The binder covered a mostly helical patch near the C-terminal end of the ATP-dependent Clp protease proteolytic subunit from Plantago, where exposed hydrophobic side chains lay beside charged ones. It was a nanobody (VHH) of 121 residues, numbered here sequentially along the chain, as is the target. All structures and effects on binding were computed, and none was tested at the bench.

Target sequence: MPVGVPQLSFQIPGTTEDEDDKKNRLSHQRFLFVGDDIDPESANHAVGLITIYGIENKEEIIHCYINSNGGSAIGGLAIFASVTTGIAPVHTICVGTAISMASFILSGGVSTKRLAFPHARVMIHQPVSSYLDGDLGISALDLKQILSIRASVIYGYHATTKQPPWIIAIDLERDVFMTPEEAVAYGIVDVVGFKIEI

Starting nanobody: QVQLQESGGGVVGPGGSLRLACAFSGRPSRNFYIAWFRQTPGEERDFVAAILVSDGATSYGDFVEGRFTITRDNAKNTVNLQMNFLKPEDTADYYCAAVQTHAGERRKDYWGQGTQVTVSS

Computed backbone of the complex, before any changes:
Amino acid sequence: MPVGVPQLSFQIPGTTEDEDDKKNRLSHQRFLFVGDDIDPESANHAVGLITIYGIENKEEIIHCYINSNGGSAIGGLAIFASVTTGIAPVHTICVGTAISMASFILSGGVSTKRLAFPHARVMIHQPVSSYLDGDLGISALDLKQILSIRASVIYGYHATTKQPPWIIAIDLERDVFMTPEEAVAYGIVDVVGFKIEI
Amino acid sequence: QVQLQESGGGVVGPGGSLRLACAFSGRPSRNFYIAWFRQTPGEERDFVAAILVSDGATSYGDFVEGRFTITRDNAKNTVNLQMNFLKPEDTADYYCAAVQTHAGERRKDYWGQGTQVTVSS
């Protein structure tokens, strides 16, 4: 599963752990990973986690680690919506790559708390072929849907980066990625570094 | 500092064609777009088309509908806008602009003086 709750279980040194201690320790683990390809299943799982964490504690930050080349546009939009409009604030962190829809999700984190590691690579690029695979993408209705999705991505980036939509439209057609410093200048992230907290 | 000069404007009948050119000079500190905008009196400038000078990636405004093509000639530091199937609604002042890539909120855009396109019946 490329997306999900980290399977971390640990114990405070020098203590024996019981059922209530496990629940308390797990209830303070508020992070998820968006890894590998984004697909409907992984997107639904990520959305569910963000929602559950928000219901459990609407004031504590959720940490969303990203290392993904993108994938489903619909799945990516769903995760983005959860990150930007969810119950609790989300800190997005690019630990490796954030390409296409993964970069889009990265940009949606809470302002001032979007981070890229110094070795990270960020690319805004929409993989049209993965959505329009095969002959099924030829109908006029499918074209209208695709153009609507593309517009949603363009205006989403406009909102998160403050770049004019026509600049974003050009950059979505490119196969070029950004350094973390360029991603800060573009407005995708706020900070380059290893710090996860303020 | 970047300097821009538009040329190629004029009067043409409906369905006709014009080719605008934007000659640029100066030392860009970063990669940049050359973009065309148009303006009718009393209105804000509308985005027409843009090209990234380094690799030729393009974008077009919705109203273009495949009628215009933007191209670059890096040897001559010129960006051309081929406008086909012109309509009276395309009558406007056309401006080119140089816009730097990856600039923050302190981005400085450079503008030409404009060239008039008139499409008359």

In the starting model, the target's helical Trp166 was surrounded by the binder's Tyr33 and Ala35 (CDR1), Phe37 and Phe47 (framework), Ala50 (CDR2) and Val99 (CDR3). The same helix presented Ile167, Ile170 and Asp171. CDR2 reached the target's loop residue Arg174, while CDR3 met Gln163, Pro164 and Tyr186. Each trial changed the current lead, initially this starting design, and was compared with it.

Trial 1 changed the binder's Tyr33 to Lys and Ser59 to Tyr. Tyr33 had rested against the target's Trp166, Ile167 and Ile170 and hydrogen bonded to Asp171, while Ser59, in CDR2, had touched Ile170. Predicted affinity was far lower, and the variant could not be placed reliably on the target. Loss of the ring at 33 or crowding at 59 could have been responsible, but the pairing left that open.

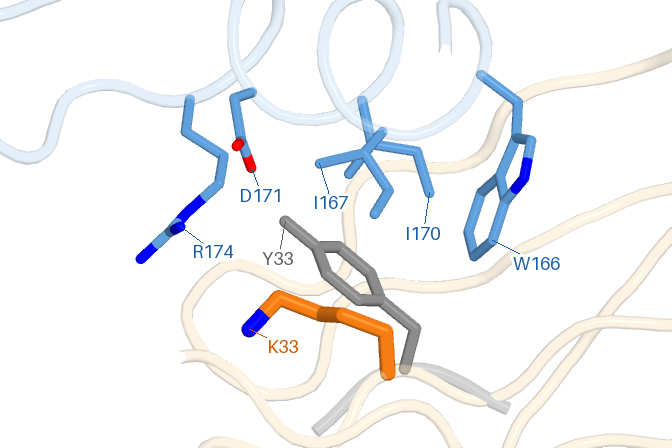
Tyr33 to Lys, overlaid on the earlier design's pose near Trp166, Ile167, Ile170, Asp171 and Arg174, with the old side chain gray, the new one orange and target residues blue. Each close-up shows one of several predicted models, with close polar atoms joined by dashes; some don't hold up in repeat predictions, and the text doesn't count them.

In trial 2, Gly104 of CDR3, which had only grazed the target's Ala185, went to Met. The predicted effect was negative. No dependable binding arrangement emerged. Glycine takes little room and allows backbone angles that other residues resist, and the loop may have needed either property.

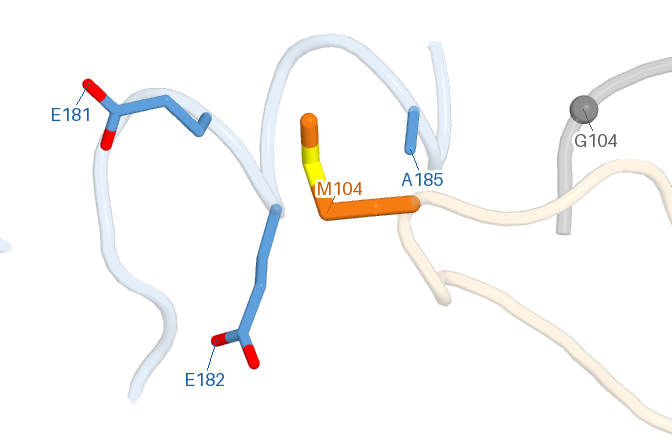
Gly104 to Met, superimposed on the earlier pose beside the target's Glu181, Glu182 and Ala185.

Trial 3 changed Ala50 to Tyr, at a CDR2 position that had lain directly against the target's Trp166. This was predicted to diminish binding sharply, and the modeled placement became uncertain. The small alanine probably left room for the tryptophan, which a tyrosine ring would have competed for.

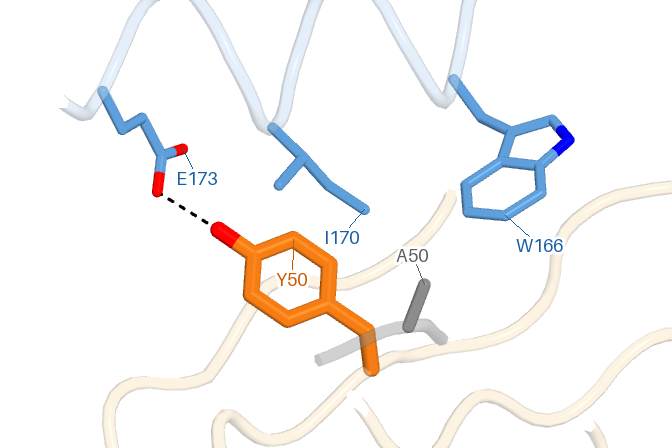
Ala50 to Tyr, with the target's Trp166, Ile170 and Glu173.

Trial 4 combined Thr58 to Arg with Ser59 to Val in CDR2. Thr58 had brushed the target's Ile170 and Glu173, and Ser59 had sat against Ile170. Predicted affinity was essentially unchanged, so neither change was kept. Val59 maintained the contact with Ile170, while Arg58 found no lasting partner despite the nearby glutamate. The pair seemed to add nothing useful, although opposing effects could have canceled.

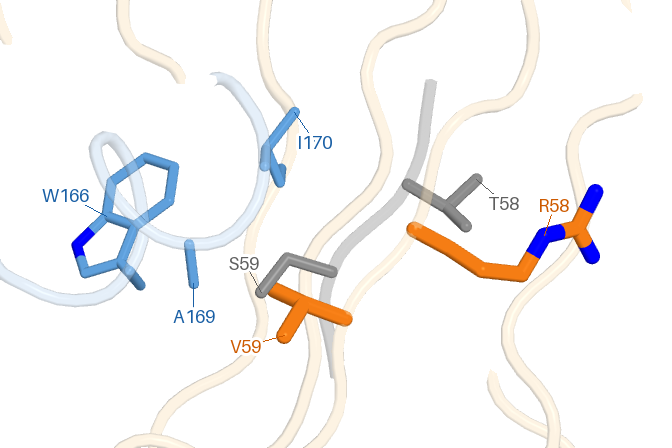
Thr58 to Arg and Ser59 to Val, with the target's Trp166, Ala169 and Ile170.

Trial 5 changed Ser59 to Gln alone, again replacing the serine that had touched the target's Ile170. The variant was inferior by the score. Gln59 reached Trp166 and Ala169 as well as Ile170, and the binder's His102 moved its contact from Tyr186 to Val176. Touching more of the target did not help, perhaps because a polar amide was pressed against hydrophobic residues without gaining a hydrogen bond.

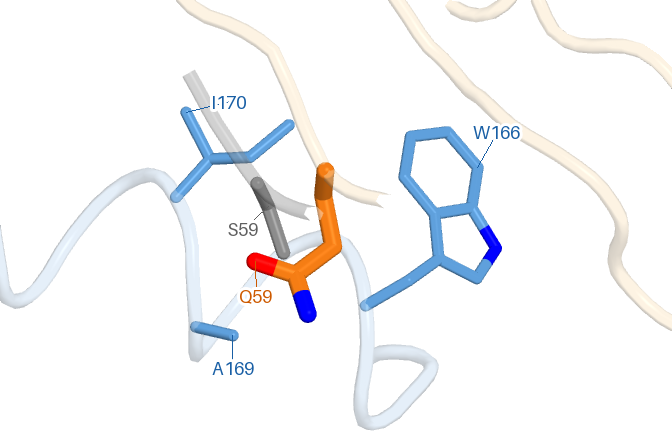
Ser59 to Gln, beside the target's Trp166, Ala169 and Ile170.

Trial 6 changed Tyr33 to Arg, replacing the residue that had covered the target's Trp166, Ile167 and Ile170 and bonded to Asp171. The predicted effect was strongly negative, with no trustworthy model of the complex. Arginine could in principle pair with an aspartate, but its flexible, charged side chain was probably a poor substitute for a ring on this hydrophobic surface.

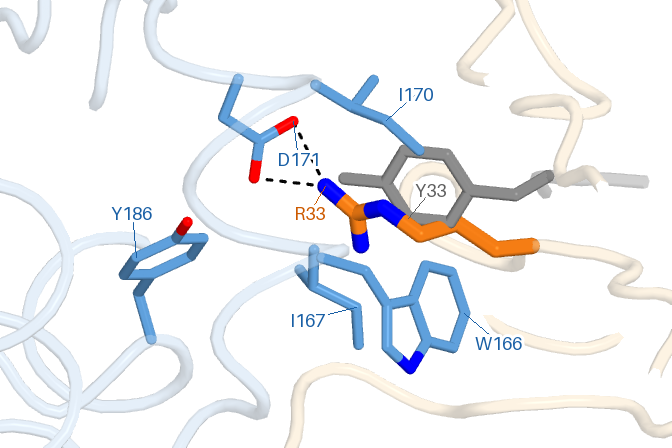
Tyr33 to Arg, with the target's Trp166, Ile167, Ile170, Asp171 and Tyr186.

In trial 7, Tyr33 went to Phe, which retained the ring that had met the target's hydrophobic residues and removed the hydroxyl next to Asp171. Predicted affinity was much lower, and the binder's position was again unresolved. Since only the hydroxyl differed, its hydrogen bond to Asp171 was likely important. Taken with the arginine result, this suggested that the site needed both the ring and its polar tip.

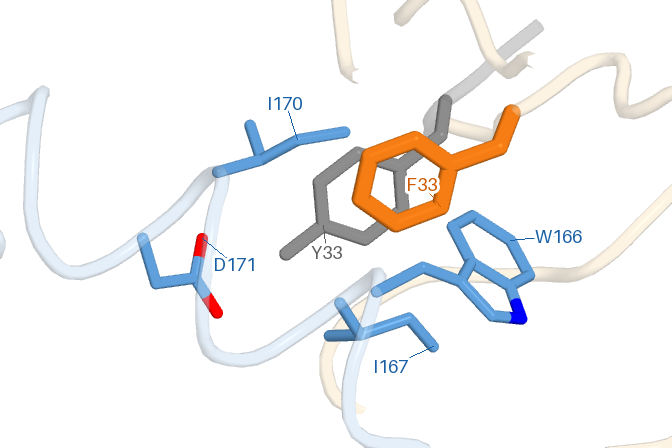
Tyr33 to Phe, with the target's Trp166, Ile167, Ile170 and Asp171.

Trial 8 paired Tyr33 to Arg with Arg107 to Leu. Tyr33 had made the helix contacts already described, and Arg107, in CDR3, had hydrogen bonded to the target's Gln163 and leaned on Pro164. The combination was far inferior by the score and gave no reliable complex. Arg33 alone had already caused a large predicted loss, so little could be learned about Leu107 except that it did not rescue the design.

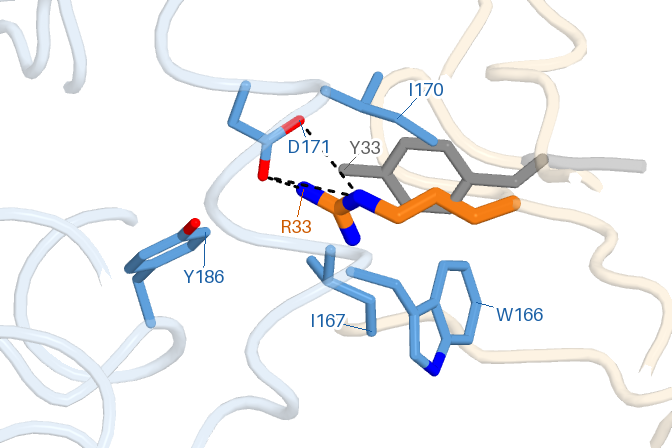
Tyr33 to Arg as modeled in this trial, near the target's Trp166, Ile167, Ile170, Asp171 and Tyr186.

Trial 9 changed Gly104 to Ser, at the point where CDR3 had skimmed the target's Ala185. The change was predicted to diminish binding, and the model did not settle on a clear placement. Small, polar serine thus shared the fate of large, hydrophobic methionine, hinting that the loop needed glycine's backbone freedom or had no space for any side chain.

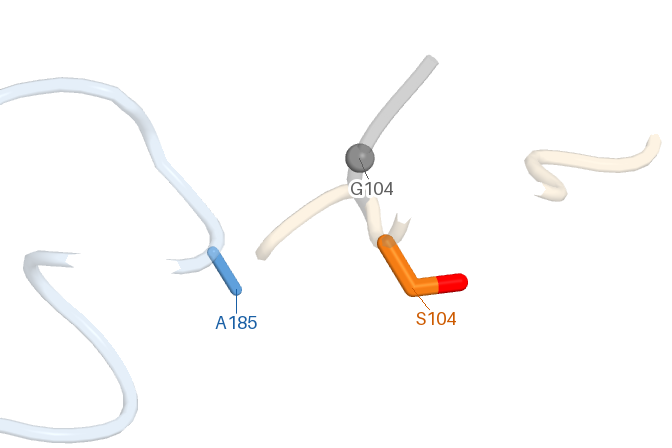
Gly104 to Ser, laid over the earlier pose next to the target's Ala185.

In trial 10, Ala57 of CDR2, which had touched the target's Arg174, went to Ile. Predicted affinity was higher, and this variant became the current lead. Ile57 contacted Ile170 and Glu173 in addition to Arg174. The binder's Leu52 also gained a contact with Ile170, while Arg107 lost its contact with Pro164. The branched side chain probably filled spare room, covering Ile170 and the nonpolar stems of the two charged residues.

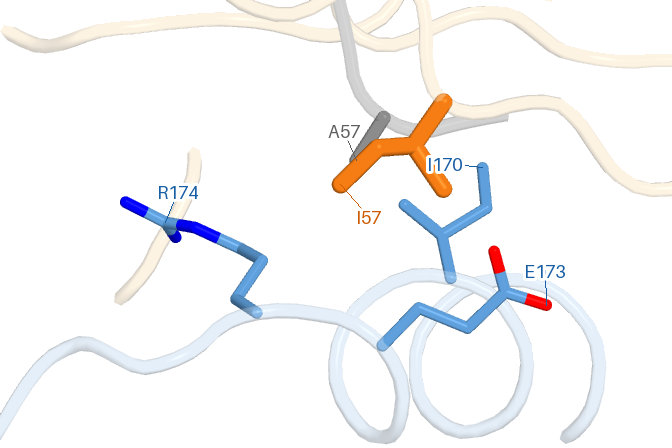
Ala57 to Ile, with the target's Ile170, Glu173 and Arg174.

Trial 11 changed Asp55 to Glu in the lead carrying Ile57. This CDR2 aspartate had formed a salt bridge with the target's Arg174. The predicted effect was positive, and Glu55 was carried forward. The salt bridge remained and no new partner appeared, so the contacts alone did not explain the gain. The extra methylene may have let the charges meet with less strain.

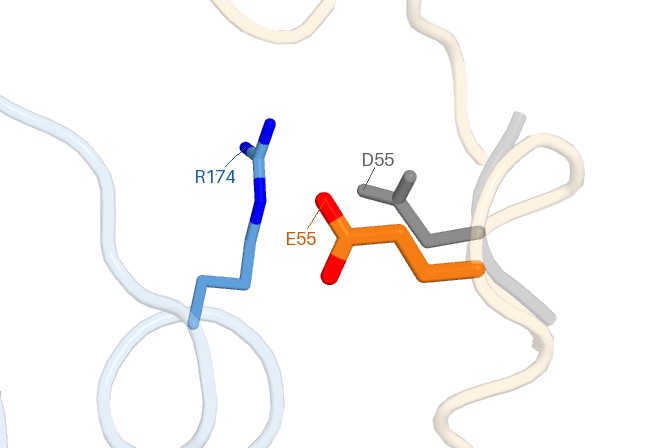
Asp55 to Glu, beside the target's Arg174.

Trial 12 changed Ala50 to Met, returning to the alanine that had bordered the target's Trp166. The variant was greatly inferior to the current lead by the score, and its placement was unreliable. A flexible hydrophobic chain was no more acceptable than the tyrosine ring, supporting the inference that size was the limit here.

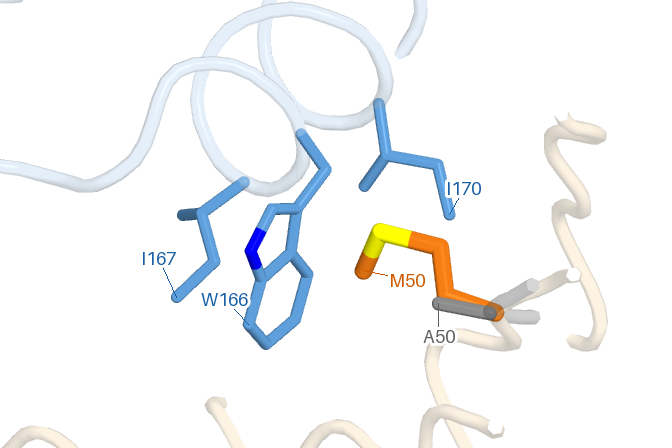
Ala50 to Met, with the target's Trp166, Ile167 and Ile170.

Trial 13 changed Pro28 to Thr in CDR1 and Arg106 to Lys in CDR3. Neither original residue had been in sustained contact with the target. Together the changes were predicted to boost binding, and both joined the current lead. The new residues made no consistent contacts either, but the binder's Asn31 gained a hydrogen bond to the target's Arg174, and Arg107 recovered its contact with Pro164. An indirect adjustment of the loops was plausible, though neither change could be credited separately.

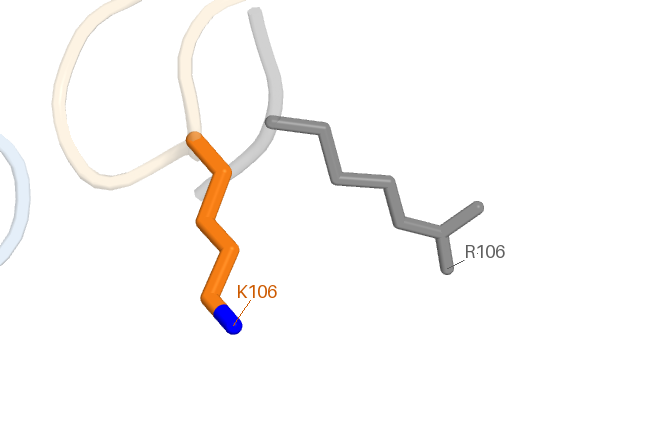
Arg106 to Lys, with no target residue near enough to be drawn.

In trial 14, Ile51 of CDR2, which had made only marginal contact with the target's Ile170, went to Asp. Predicted affinity fell steeply, and no credible placement was found. That faint contact hardly explained the loss. This position usually faces a nanobody's core, so a buried charge may have disturbed the support for CDR2.

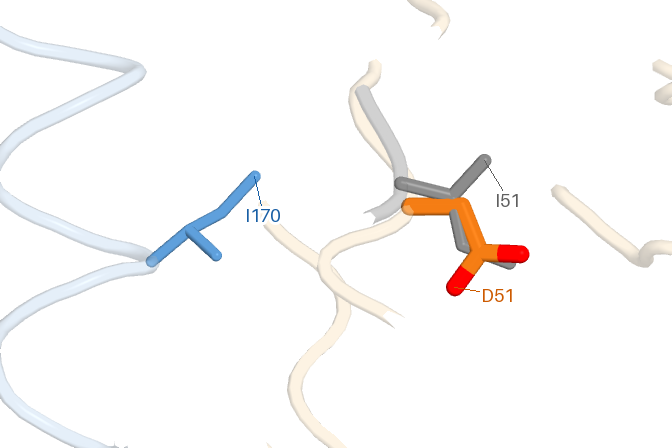
Ile51 to Asp, overlaid on the earlier pose near the target's Ile170.

Trial 15 combined Phe32 to Leu in CDR1 with Ala103 to Pro in CDR3. Phe32 had held no persistent target contact, while Ala103 by then rested against the target's Glu182. The predicted effect was roughly neutral, and the current lead was retained. Leu32 likewise had no regular partner, and Pro103 only grazed Glu182. Both positions appeared peripheral enough to tolerate this pair of changes.

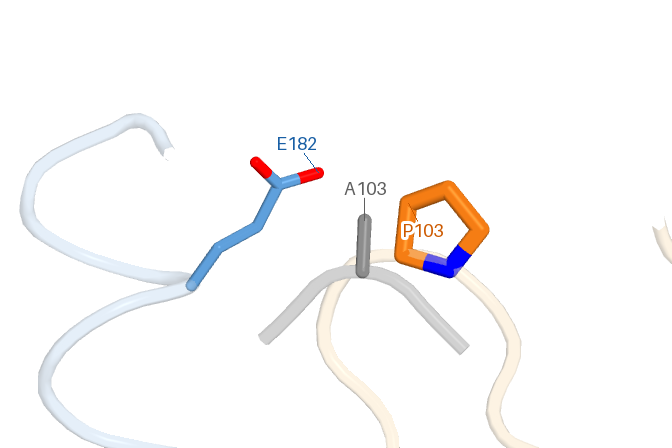
Ala103 to Pro, next to the target's Glu182.

The best design overall was the lead from trial 13, carrying Pro28 to Thr, Asp55 to Glu, Ala57 to Ile and Arg106 to Lys. Its predicted affinity was far higher than that of the starting nanobody, and its interface was modeled with confidence.

Final nanobody: QVQLQESGGGVVGPGGSLRLACAFSGRTSRNFYIAWFRQTPGEERDFVAAILVSEGITSYGDFVEGRFTITRDNAKNTVNLQMNFLKPEDTADYYCAAVQTHAGEKRKDYWGQGTQVTVSS

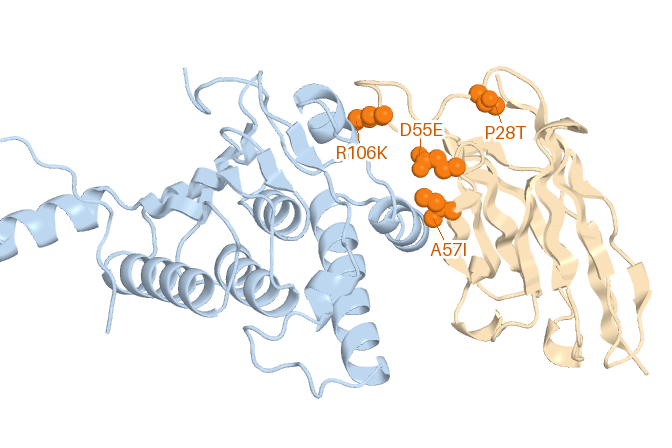
The whole final complex, with the target pale blue, the binder pale orange and side chains differing from the start shown as orange spheres.

The predictions favored a binder that enclosed the target's Trp166 with Tyr33, Phe37, Phe47 and Val99 while leaving it room beside the small Ala35 and Ala50. Position 33 called for tyrosine, with its ring on Trp166, Ile167 and Ile170 and its hydroxyl available to Asp171. Around Ile170 and Arg174, the models preferred a branched hydrophobic residue at 57 alongside Leu52, a compact residue at 59, and glutamate over aspartate at 55 for the salt bridge. The target's Arg174 also made hydrogen bonds with Asn31, Tyr33 and the backbone of Arg30 in the final model, although the positive charge of Arg30 lay close by. On predicted binding, the things to avoid were replacing Tyr33 or Gly104, adding bulk at 50, putting a negative charge at 51, and extending 59 into a long polar side chain.